Antibody Fv design against a bacterial ribonucleoside-diphosphate reductase

Target sequence: MHAIIYTKPNCPKCRLTDARLSMPHTTRLATDDDYTRFRAKGYQSMPVVQVYRGGTVVDEWSDLQVDSINRWNHA

Starting Fv, numbered sequentially along each chain: VH: QVQLQESGPGLVKPSQTLSLTCTVSGYSITDIATWNWIRQHPGKGLEWIGYIDQSGSTEYNPSLKSRVTISRDTSKNQFSLKLSSVTAADTAVYYCARNDGVLDYWGQGTLVTVSS VL: DVVMTQSPLSLPVTLGQPASISCRSSQSIVDEFGDTLLEWFQQRPGQSPRLLIYGAIYRESGVPDRFSGSGSGTDFTLKISRVEAEDVGVYYCYQSVKLPYTFGQGTKLEIK

Co-folded model of the target and the binder:
């Protein structure tokens, strides 16, 4: 299991998500193509987090989501 | 752990170029962050000078833009400040600082005095 | 430029009592994603600034829980629930929503 945290410059909630998420993860700056994909899914806030099992996304959220973070920290 | 350390001459003569270097350890300057210079005048508050980001792009405070250059040396994990045509008004403590979404790590600061 | 105005500029406090510092921005410091880009820093005598609070309300790791931030839009507050001797120093608010990034003038906290 590995998470990708999509960030923006100057992002308090991205930094907080990165700091609190204890499962294996990496951080990426969102590209314009990433923003297009995220907006198509209805995500308008940062961060966007995707949790992968192998090549498959098994969980996904946007914004600061304490319940989602806690779920993966206890998994 | 991330550490930042300023270095450079503490005394600069008027009209010369102030030149400082920040050495970064514990984090690559090519990883996601902006690398900032901030100064503090004697008995006064803090002034943001500018930054260089992970790709080498820069932004400068318009009040200093004509005199400031921020650059980096990725092989040494360092970024640098040059401020040209200095006057006594440029006397300050100069800090380097990392922004990884917020300004979280600062160097210890170095006093630069502009005097004949 | 976004002007950050702190009040008071000098804050004498009795040891063990609460302290409150106001920061007001000349325009909204909420970005297009809804984030409030406000940070609070502590500068102890002879030291560099230290991050206390980011995003107006989030406490940095290692900062005692007697420090808290609040506010939204243009009006922000840093509170210390019980002032300790080690809290002496100058406190700054800072915005990073619009270039040039700007600091408040500082609030000097002293034990009286």
């Amino acid at each position: 299991m590995h998470a990708i945290i999509y960030t923006k410059p100057n992002c308090p909630k991205c930094r907080l998500t990165d700091a609190r998420l204890s499962m294996p993860h990496t951080t990426r700056l969102a590209t314009d193509d990433d923003y297009t994909r995220f907006r198509a899914k209805g995500y308008q806030s940062m961060p966007v987090v995707q949790v992968y099992r192998g090549g498959t996304v098994v969980d996904e959220w946007s914004d600061l989501q304490v319940d989602s973070i806690n779920r993966w920290n206890h998994a | 752990q991330v550490q930042l350390q300023e270095s450079g001459p503490g005394l600069v003569k008027p009209s010369q170029t102030l030149s400082l270097t920040c050495t970064v350890s514990g984090y690559s300057i090519t990883d996601i962050a902006t690398w900032n210079w901030i100064r503090q005048h004697p008995g006064k508050g803090l002034e943001w000078i500018g930054y260089i980001d992970q790709s080498g792009s820069t932004e400068y405070n318009p009040s200093l833009k004509s005199r400031v250059t921020i650059s980096r040396d990725t092989s040494k994990n360092q970024f640098s400040l040059k401020l040209s045509s200095v006057t006594a008004a440029d006397t300050a403590v100069y800090y380097c600082a990392r922004n990884d979404g917020v300004l979280d790590y600062w160097g210890q600061g170095t006093l630069v005095t502009v005097s004949s | 430029d976004v002007v950050m105005t702190q009040s008071p500029l000098s804050l004498p406090v009795t040891l063990g009592q609460p302290a409150s510092i106001s920061c007001r921005s000349s325009q909204s410091i909420v970005d297009e994603f809804g984030d409030t880009l406000l940070e609070w820093f502590q500068q102890r005598p002879g030291q560099s600034p230290r991050l206390l609070i980011y995003g107006a309300i989030y406490r940095e790791s290692g900062v005692p829980d007697r420090f808290s931030g609040s506010g939204s839009g243009t009006d922000f507050t840093l509170k210390i629930s019980r002032v300790e001797a080690e809290d002496v120093g100058v406190y700054y608010c800072y915005q990073s929503v619009k270039l040039p990034y700007t600091f408040g003038q500082g609030t000097k906290l002293e034990i009286k």

All structures and changes in binding described here are predictions, not measurements.

The first variant combines heavy-chain I32L and D100Y. Ile32, in CDR-H1, rests on target Thr27, Arg28 and Leu29, while Asp100, in CDR-H3, forms a salt bridge with target Arg15. The predicted consequence is strengthened binding, and this variant becomes the current lead. Leu32 keeps Thr27 and Leu29, and Tyr100 both packs against and hydrogen-bonds to target Asp18 and Thr27. These contacts may outweigh the lost salt bridge, though neither replacement can be credited alone.

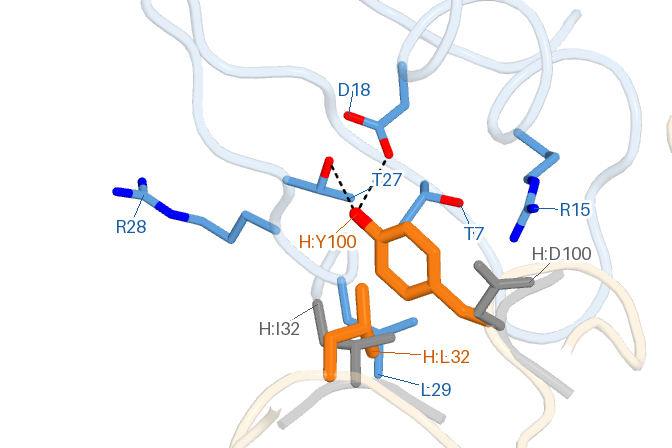
Heavy-chain I32L and D100Y near target Arg15, Asp18 and Thr27 to Leu29, with old side chains gray, new ones orange and target residues blue. Only one of the repeated predictions is pictured each time, with dashes for its possible hydrogen bonds; a bond that most other predictions lack is treated as absent in the text.

Next come light-chain D35E and A56T. Asp35, in CDR-L1, pairs with target Lys8 and Lys13 and touches Pro12, whereas Ala56 has no lasting contact. The computed effect on binding, judged against the current lead, is neutral, so neither is kept. Glu35 retains the Lys8 salt bridge and trades the one to Lys13 for packing and a hydrogen bond to its backbone, apparently an even exchange. Thr56 stays off the target.

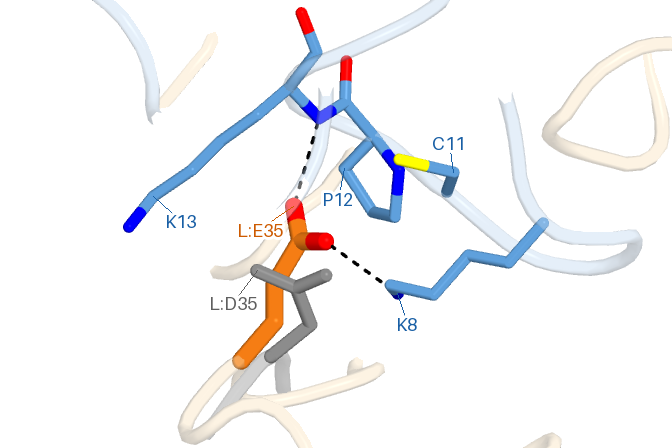
Light-chain D35E with target Lys8, Pro12 and Lys13.

Heavy-chain L32I is then paired with light-chain D35G. Leu32 lies against target Thr27 and Leu29, and Asp35 bridges the target's Lys8 and Lys13. The model predicts severely impaired binding, and the variant is dropped. It cannot be placed reliably on the target, so its contacts are unknown. Removing the acid beside those lysines is the likelier cause, since the starting design accommodates Ile32.

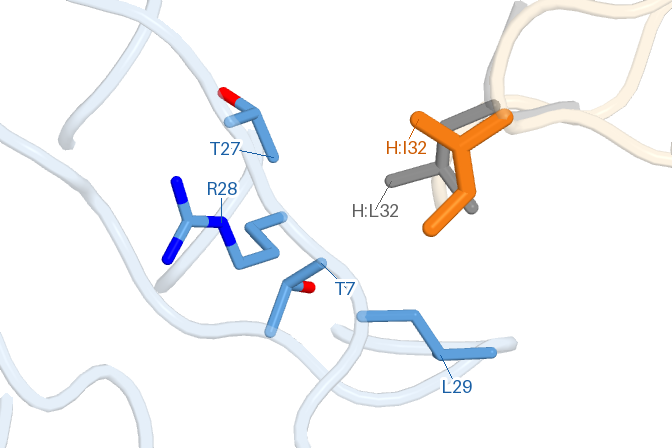
Heavy-chain L32I, overlaid on the earlier design's pose, with target Thr27, Arg28 and Leu29.

The next replacements are light-chain Y54F and S96G. Framework Tyr54 touches target Pro12, Arg15 and Leu16, and Ser96, in CDR-L3, makes a backbone hydrogen bond with target Asn10. Once they are introduced, the Fv is predicted to be a weaker binder, and the current lead stands. Phe54 loses Arg15, and heavy-chain Tyr100 stops packing on Thr27. Gly96 keeps the hydrogen bond but may loosen its loop; the contacts do not establish which replacement is responsible.

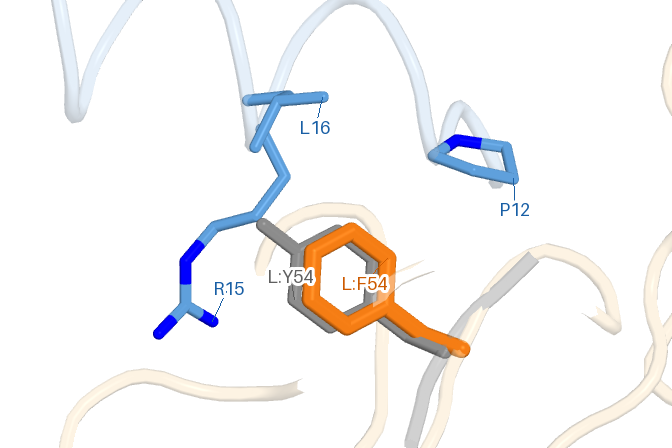
Light-chain Y54F with target Pro12, Arg15 and Leu16.

Heavy-chain Y100E and G101L alter neighboring CDR-H3 positions. Tyr100 engages target Asp18 and Thr27, while Gly101 has only a backbone-to-backbone hydrogen bond with target Cys11. The expected consequence is preserved binding, and neither is adopted. Glu100 gives up the tyrosine's contacts for a salt bridge to Arg15. Leu101 keeps the backbone bond and packs against target Thr7, Cys11, Cys14 and Arg15, so a gain at one position may offset a loss at the other.

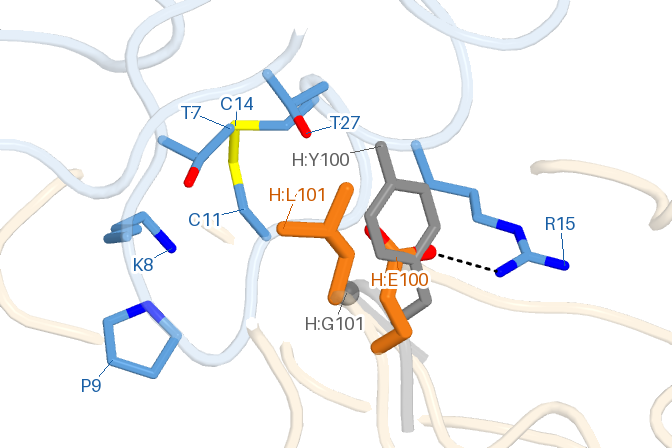
Heavy-chain Y100E and G101L with target Thr7, Cys11, Cys14, Arg15 and Thr27.

Light-chain F33S and Y58V are tried together. Phe33, in CDR-L1, sits against target Lys8, Tyr35 and Met46, and Tyr58, in CDR-L2, covers target Pro12, Lys13, Leu16 and Leu64. The predicted effect on binding is a large reduction, so the current lead remains. Ser33 makes only a backbone hydrogen bond with target Ser45, and Val58 reaches only Leu16. The smaller side chains probably leave too much nonpolar surface uncovered, although their shares of the loss are unknown.

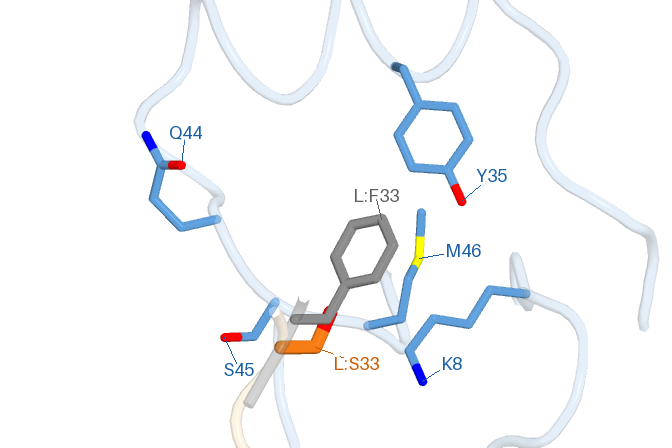
Light-chain F33S with target Lys8, Tyr35, Ser45 and Met46.

Another variant joins heavy-chain L32I with Y100R. Leu32 contacts target Thr27 and Leu29, and Tyr100 hydrogen-bonds to target Asp18 and Thr27. The model indicates essentially unaltered binding, and the pair is not retained. Ile32 adds contact with Arg28, while Arg100 forms a salt bridge with Asp18 and still hydrogen-bonds to Thr27. Arginine seems able to serve the same polar partners as tyrosine.

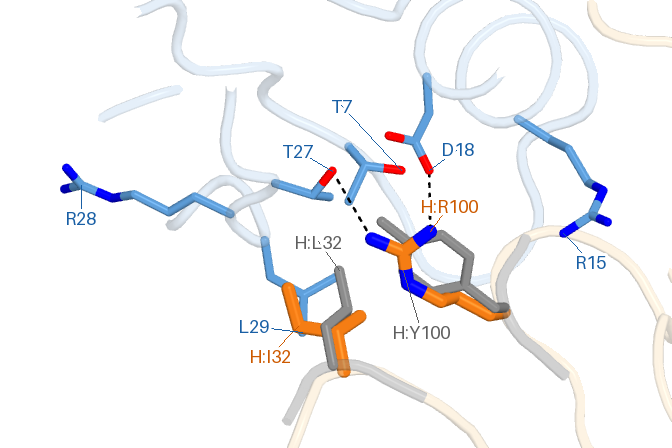
Heavy-chain L32I and Y100R with target Asp18, Thr27, Arg28 and Leu29.

Heavy-chain T34Q comes with light-chain S96T. Thr34, in CDR-H1, has no persistent target contact, and Ser96 bonds to target Asn10 through the backbone. With both in place, the Fv is modelled as a tighter binder and becomes the current lead. Gln34 grazes target Pro9 and Asn10, and Thr96 adds packing against Asn10 while keeping the hydrogen bond. A closer fit around this target loop is a plausible reason, with either replacement or both contributing.

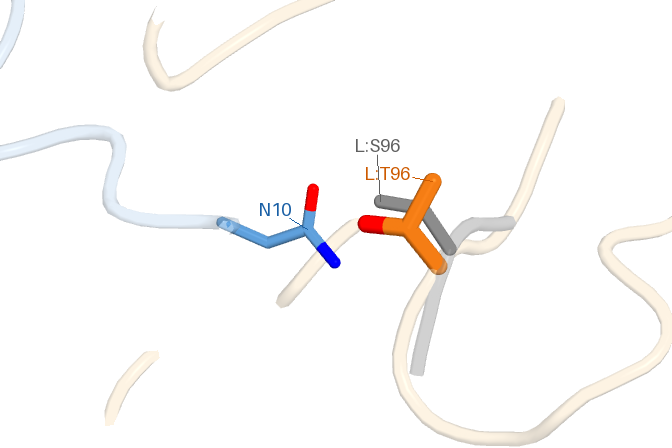
Light-chain S96T with target Asn10.

Heavy-chain Y100K and G101Y return to CDR-H3, where Tyr100 bonds to target Asp18 and Thr27 and Gly101 to the backbone of target Cys11. The computed consequence is preserved binding, leaving the current lead in place. Lys100 pairs with Asp18 but loses Thr27. Tyr101 packs against target Thr7, Cys11, Cys14, Arg15 and Asp18, and adds hydrogen bonds to Asp18 and the Pro9 backbone. Again, the loss of Tyr100 may mask a benefit from filling position 101.

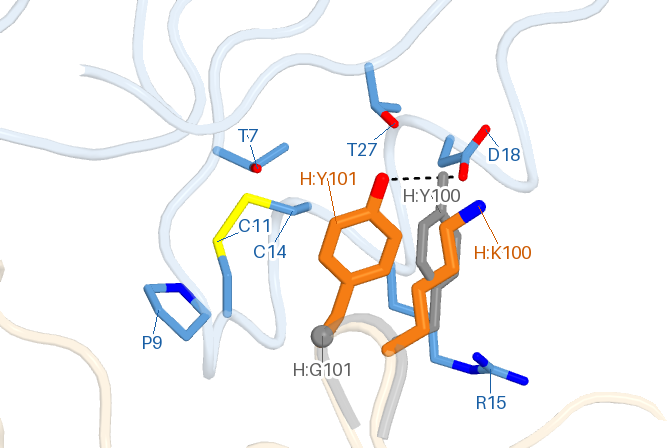
Heavy-chain Y100K and G101Y with target Thr7, Pro9, Cys11, Cys14, Arg15 and Asp18.

Heavy-chain D104G is combined with light-chain Y101F. Asp104, in CDR-H3, forms a salt bridge with target Arg15, and Tyr101, in CDR-L3, hydrogen-bonds to target Asn10. Against the current lead, the expected effect on binding is a steep reduction, and the variant is set aside. Gly104 loses touch with the target, and light-chain Phe101, lacking the hydroxyl, only brushes Asn10. The hydrogen bonds from heavy-chain Tyr100 to Asp18 and light-chain Thr96 to Asn10 also disappear, suggesting that one or both original residues steady the wider interface.

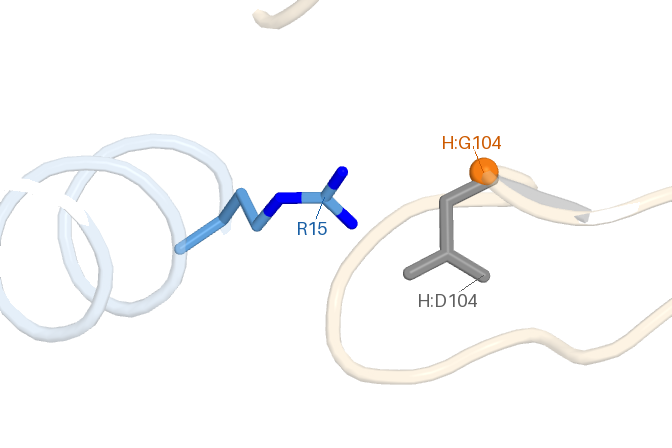
Heavy-chain D104G with target Arg15.

Heavy-chain D104E and light-chain F33Y follow. Asp104 pairs with target Arg15, and Phe33 touches target Lys8, Tyr35 and Met46. The model predicts impaired binding, so neither is carried forward. Glu104 keeps the salt bridge, while Tyr33 loses Met46. The added hydroxyl may suit this nonpolar spot poorly, though the longer acid could also carry a cost.

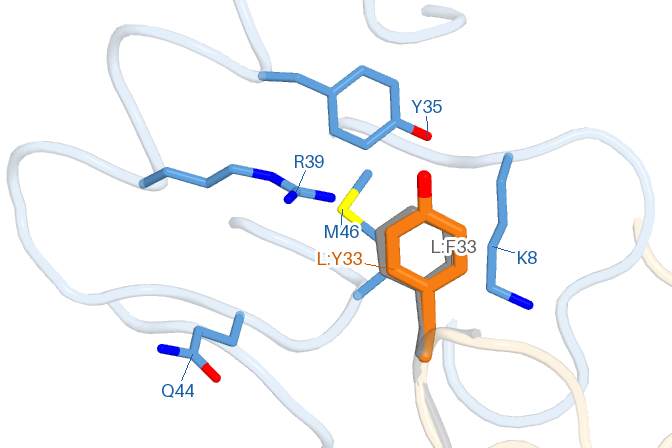
Light-chain F33Y with target Lys8, Tyr35 and Met46.

The next variant carries heavy-chain Q34M and light-chain T96L. Gln34 lightly contacts target Pro9 and Asn10, and Thr96 packs against and hydrogen-bonds to Asn10. Once these are introduced, the Fv is predicted to bind neither more tightly nor more weakly, and the current lead is kept. Met34 settles on Pro9, and Leu96 reproduces the threonine's contacts. The bond to Asn10 uses the backbone, which may explain why a nonpolar side chain serves as well.

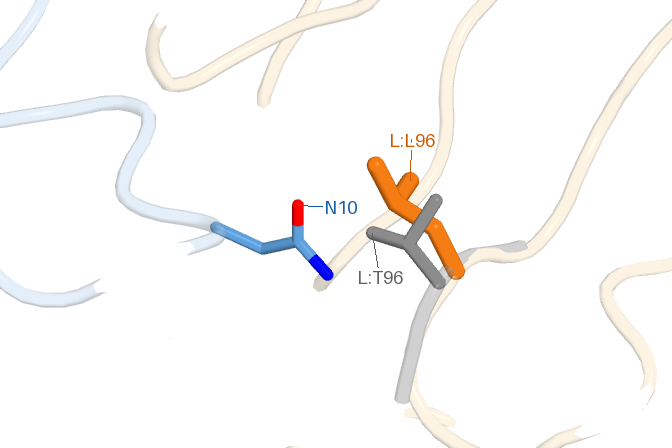
Light-chain T96L with target Asn10.

Heavy-chain G101F is made alone, at the glycine whose backbone bonds to target Cys11. The predicted consequence is strengthened binding, making this the current lead. Phe101 keeps that bond and packs against target Thr7, Cys11, Cys14, Arg15 and Thr27, while heavy-chain Leu32 gains contact with Arg28. The ring appears to fill space that glycine leaves empty. Leucine and tyrosine reach much the same surface without a net gain, but both come with a replacement of Tyr100.

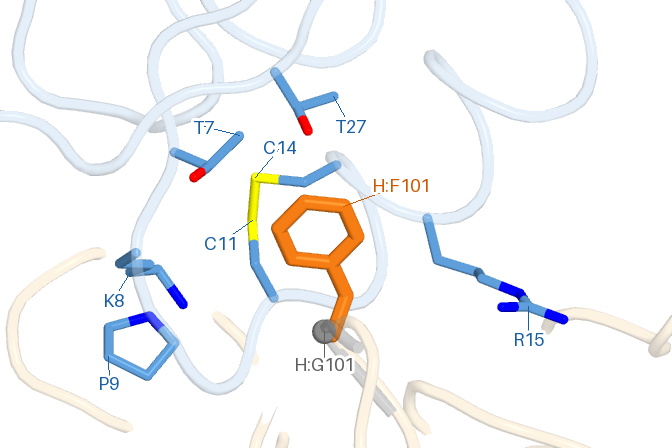
Heavy-chain G101F with target Thr7, Cys11, Cys14, Arg15 and Thr27.

Light-chain Y54V changes the framework tyrosine, which now touches target Pro12 and Arg15. The modelled effect on binding is neutral, and the current lead keeps its tyrosine. Val54 contacts only Pro12, which heavy-chain Val102 now also touches and light-chain Tyr58 releases. The ring and its hydroxyl seem dispensable here, hinting that S96G accounts for the earlier loss when paired with Y54F.

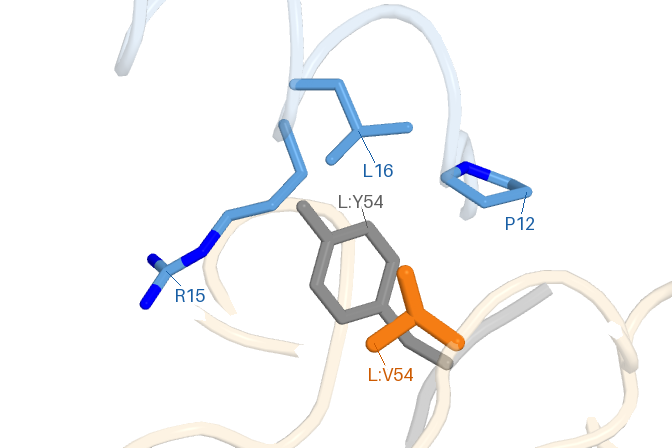
Light-chain Y54V with target Pro12, Arg15 and Leu16.

Light-chain G55I replaces a CDR-L2 glycine that just skims target Pro12. The model forecasts greatly impaired binding, and the replacement is discarded. Ile55 packs against target Pro12 and Lys13, but light-chain Asp35 and Tyr58 both lose Pro12. The branched side chain probably crowds a closely fitted spot and disturbs its neighbors.

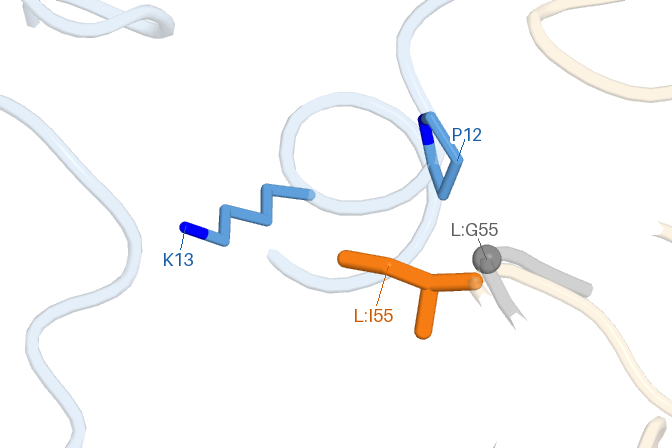
Light-chain G55I with target Pro12 and Lys13.

The best design overall carries heavy-chain I32L, T34Q, D100Y and G101F with light-chain S96T. It is predicted to bind far better than the starting Fv, with a confidently modelled interface.

Final sequence: VH: QVQLQESGPGLVKPSQTLSLTCTVSGYSITDLAQWNWIRQHPGKGLEWIGYIDQSGSTEYNPSLKSRVTISRDTSKNQFSLKLSSVTAADTAVYYCARNYFVLDYWGQGTLVTVSS VL: DVVMTQSPLSLPVTLGQPASISCRSSQSIVDEFGDTLLEWFQQRPGQSPRLLIYGAIYRESGVPDRFSGSGSGTDFTLKISRVEAEDVGVYYCYQTVKLPYTFGQGTKLEIK

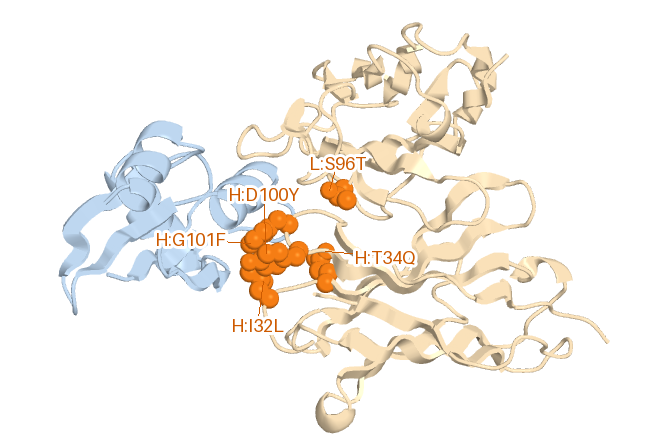
The final complex, with the target pale blue, the Fv pale orange and side chains that differ from the start shown as orange spheres.

The predictions favor a binder that surrounds the target's stretch from Thr7 to Asp18. In the heavy chain, they favor phenylalanine at 101 against target Cys11, Cys14 and Arg15, a hydrogen-bonding residue such as tyrosine at 100 facing Asp18 and Thr27, and leucine or isoleucine at 32. The target's positive charges are best met by acids: heavy-chain Asp104 and light-chain Glu60 at Arg15, and light-chain Asp31 and aspartate or glutamate at 35 by Lys8. Target Asn10 takes hydrogen bonds from heavy-chain Asn99, light-chain Tyr101 and the backbone of light-chain 96, where threonine or leucine adds packing. Light-chain Phe33 and Tyr58 supply broad aromatic contact.

The predictions argue most directly against bulk at light-chain 55. From paired replacements, they also disfavor removing the acids at light-chain 35 and heavy-chain 104, shrinking light-chain 33 and 58, adding a hydroxyl at light-chain 33, removing the one at light-chain 101, and placing glycine at light-chain 96.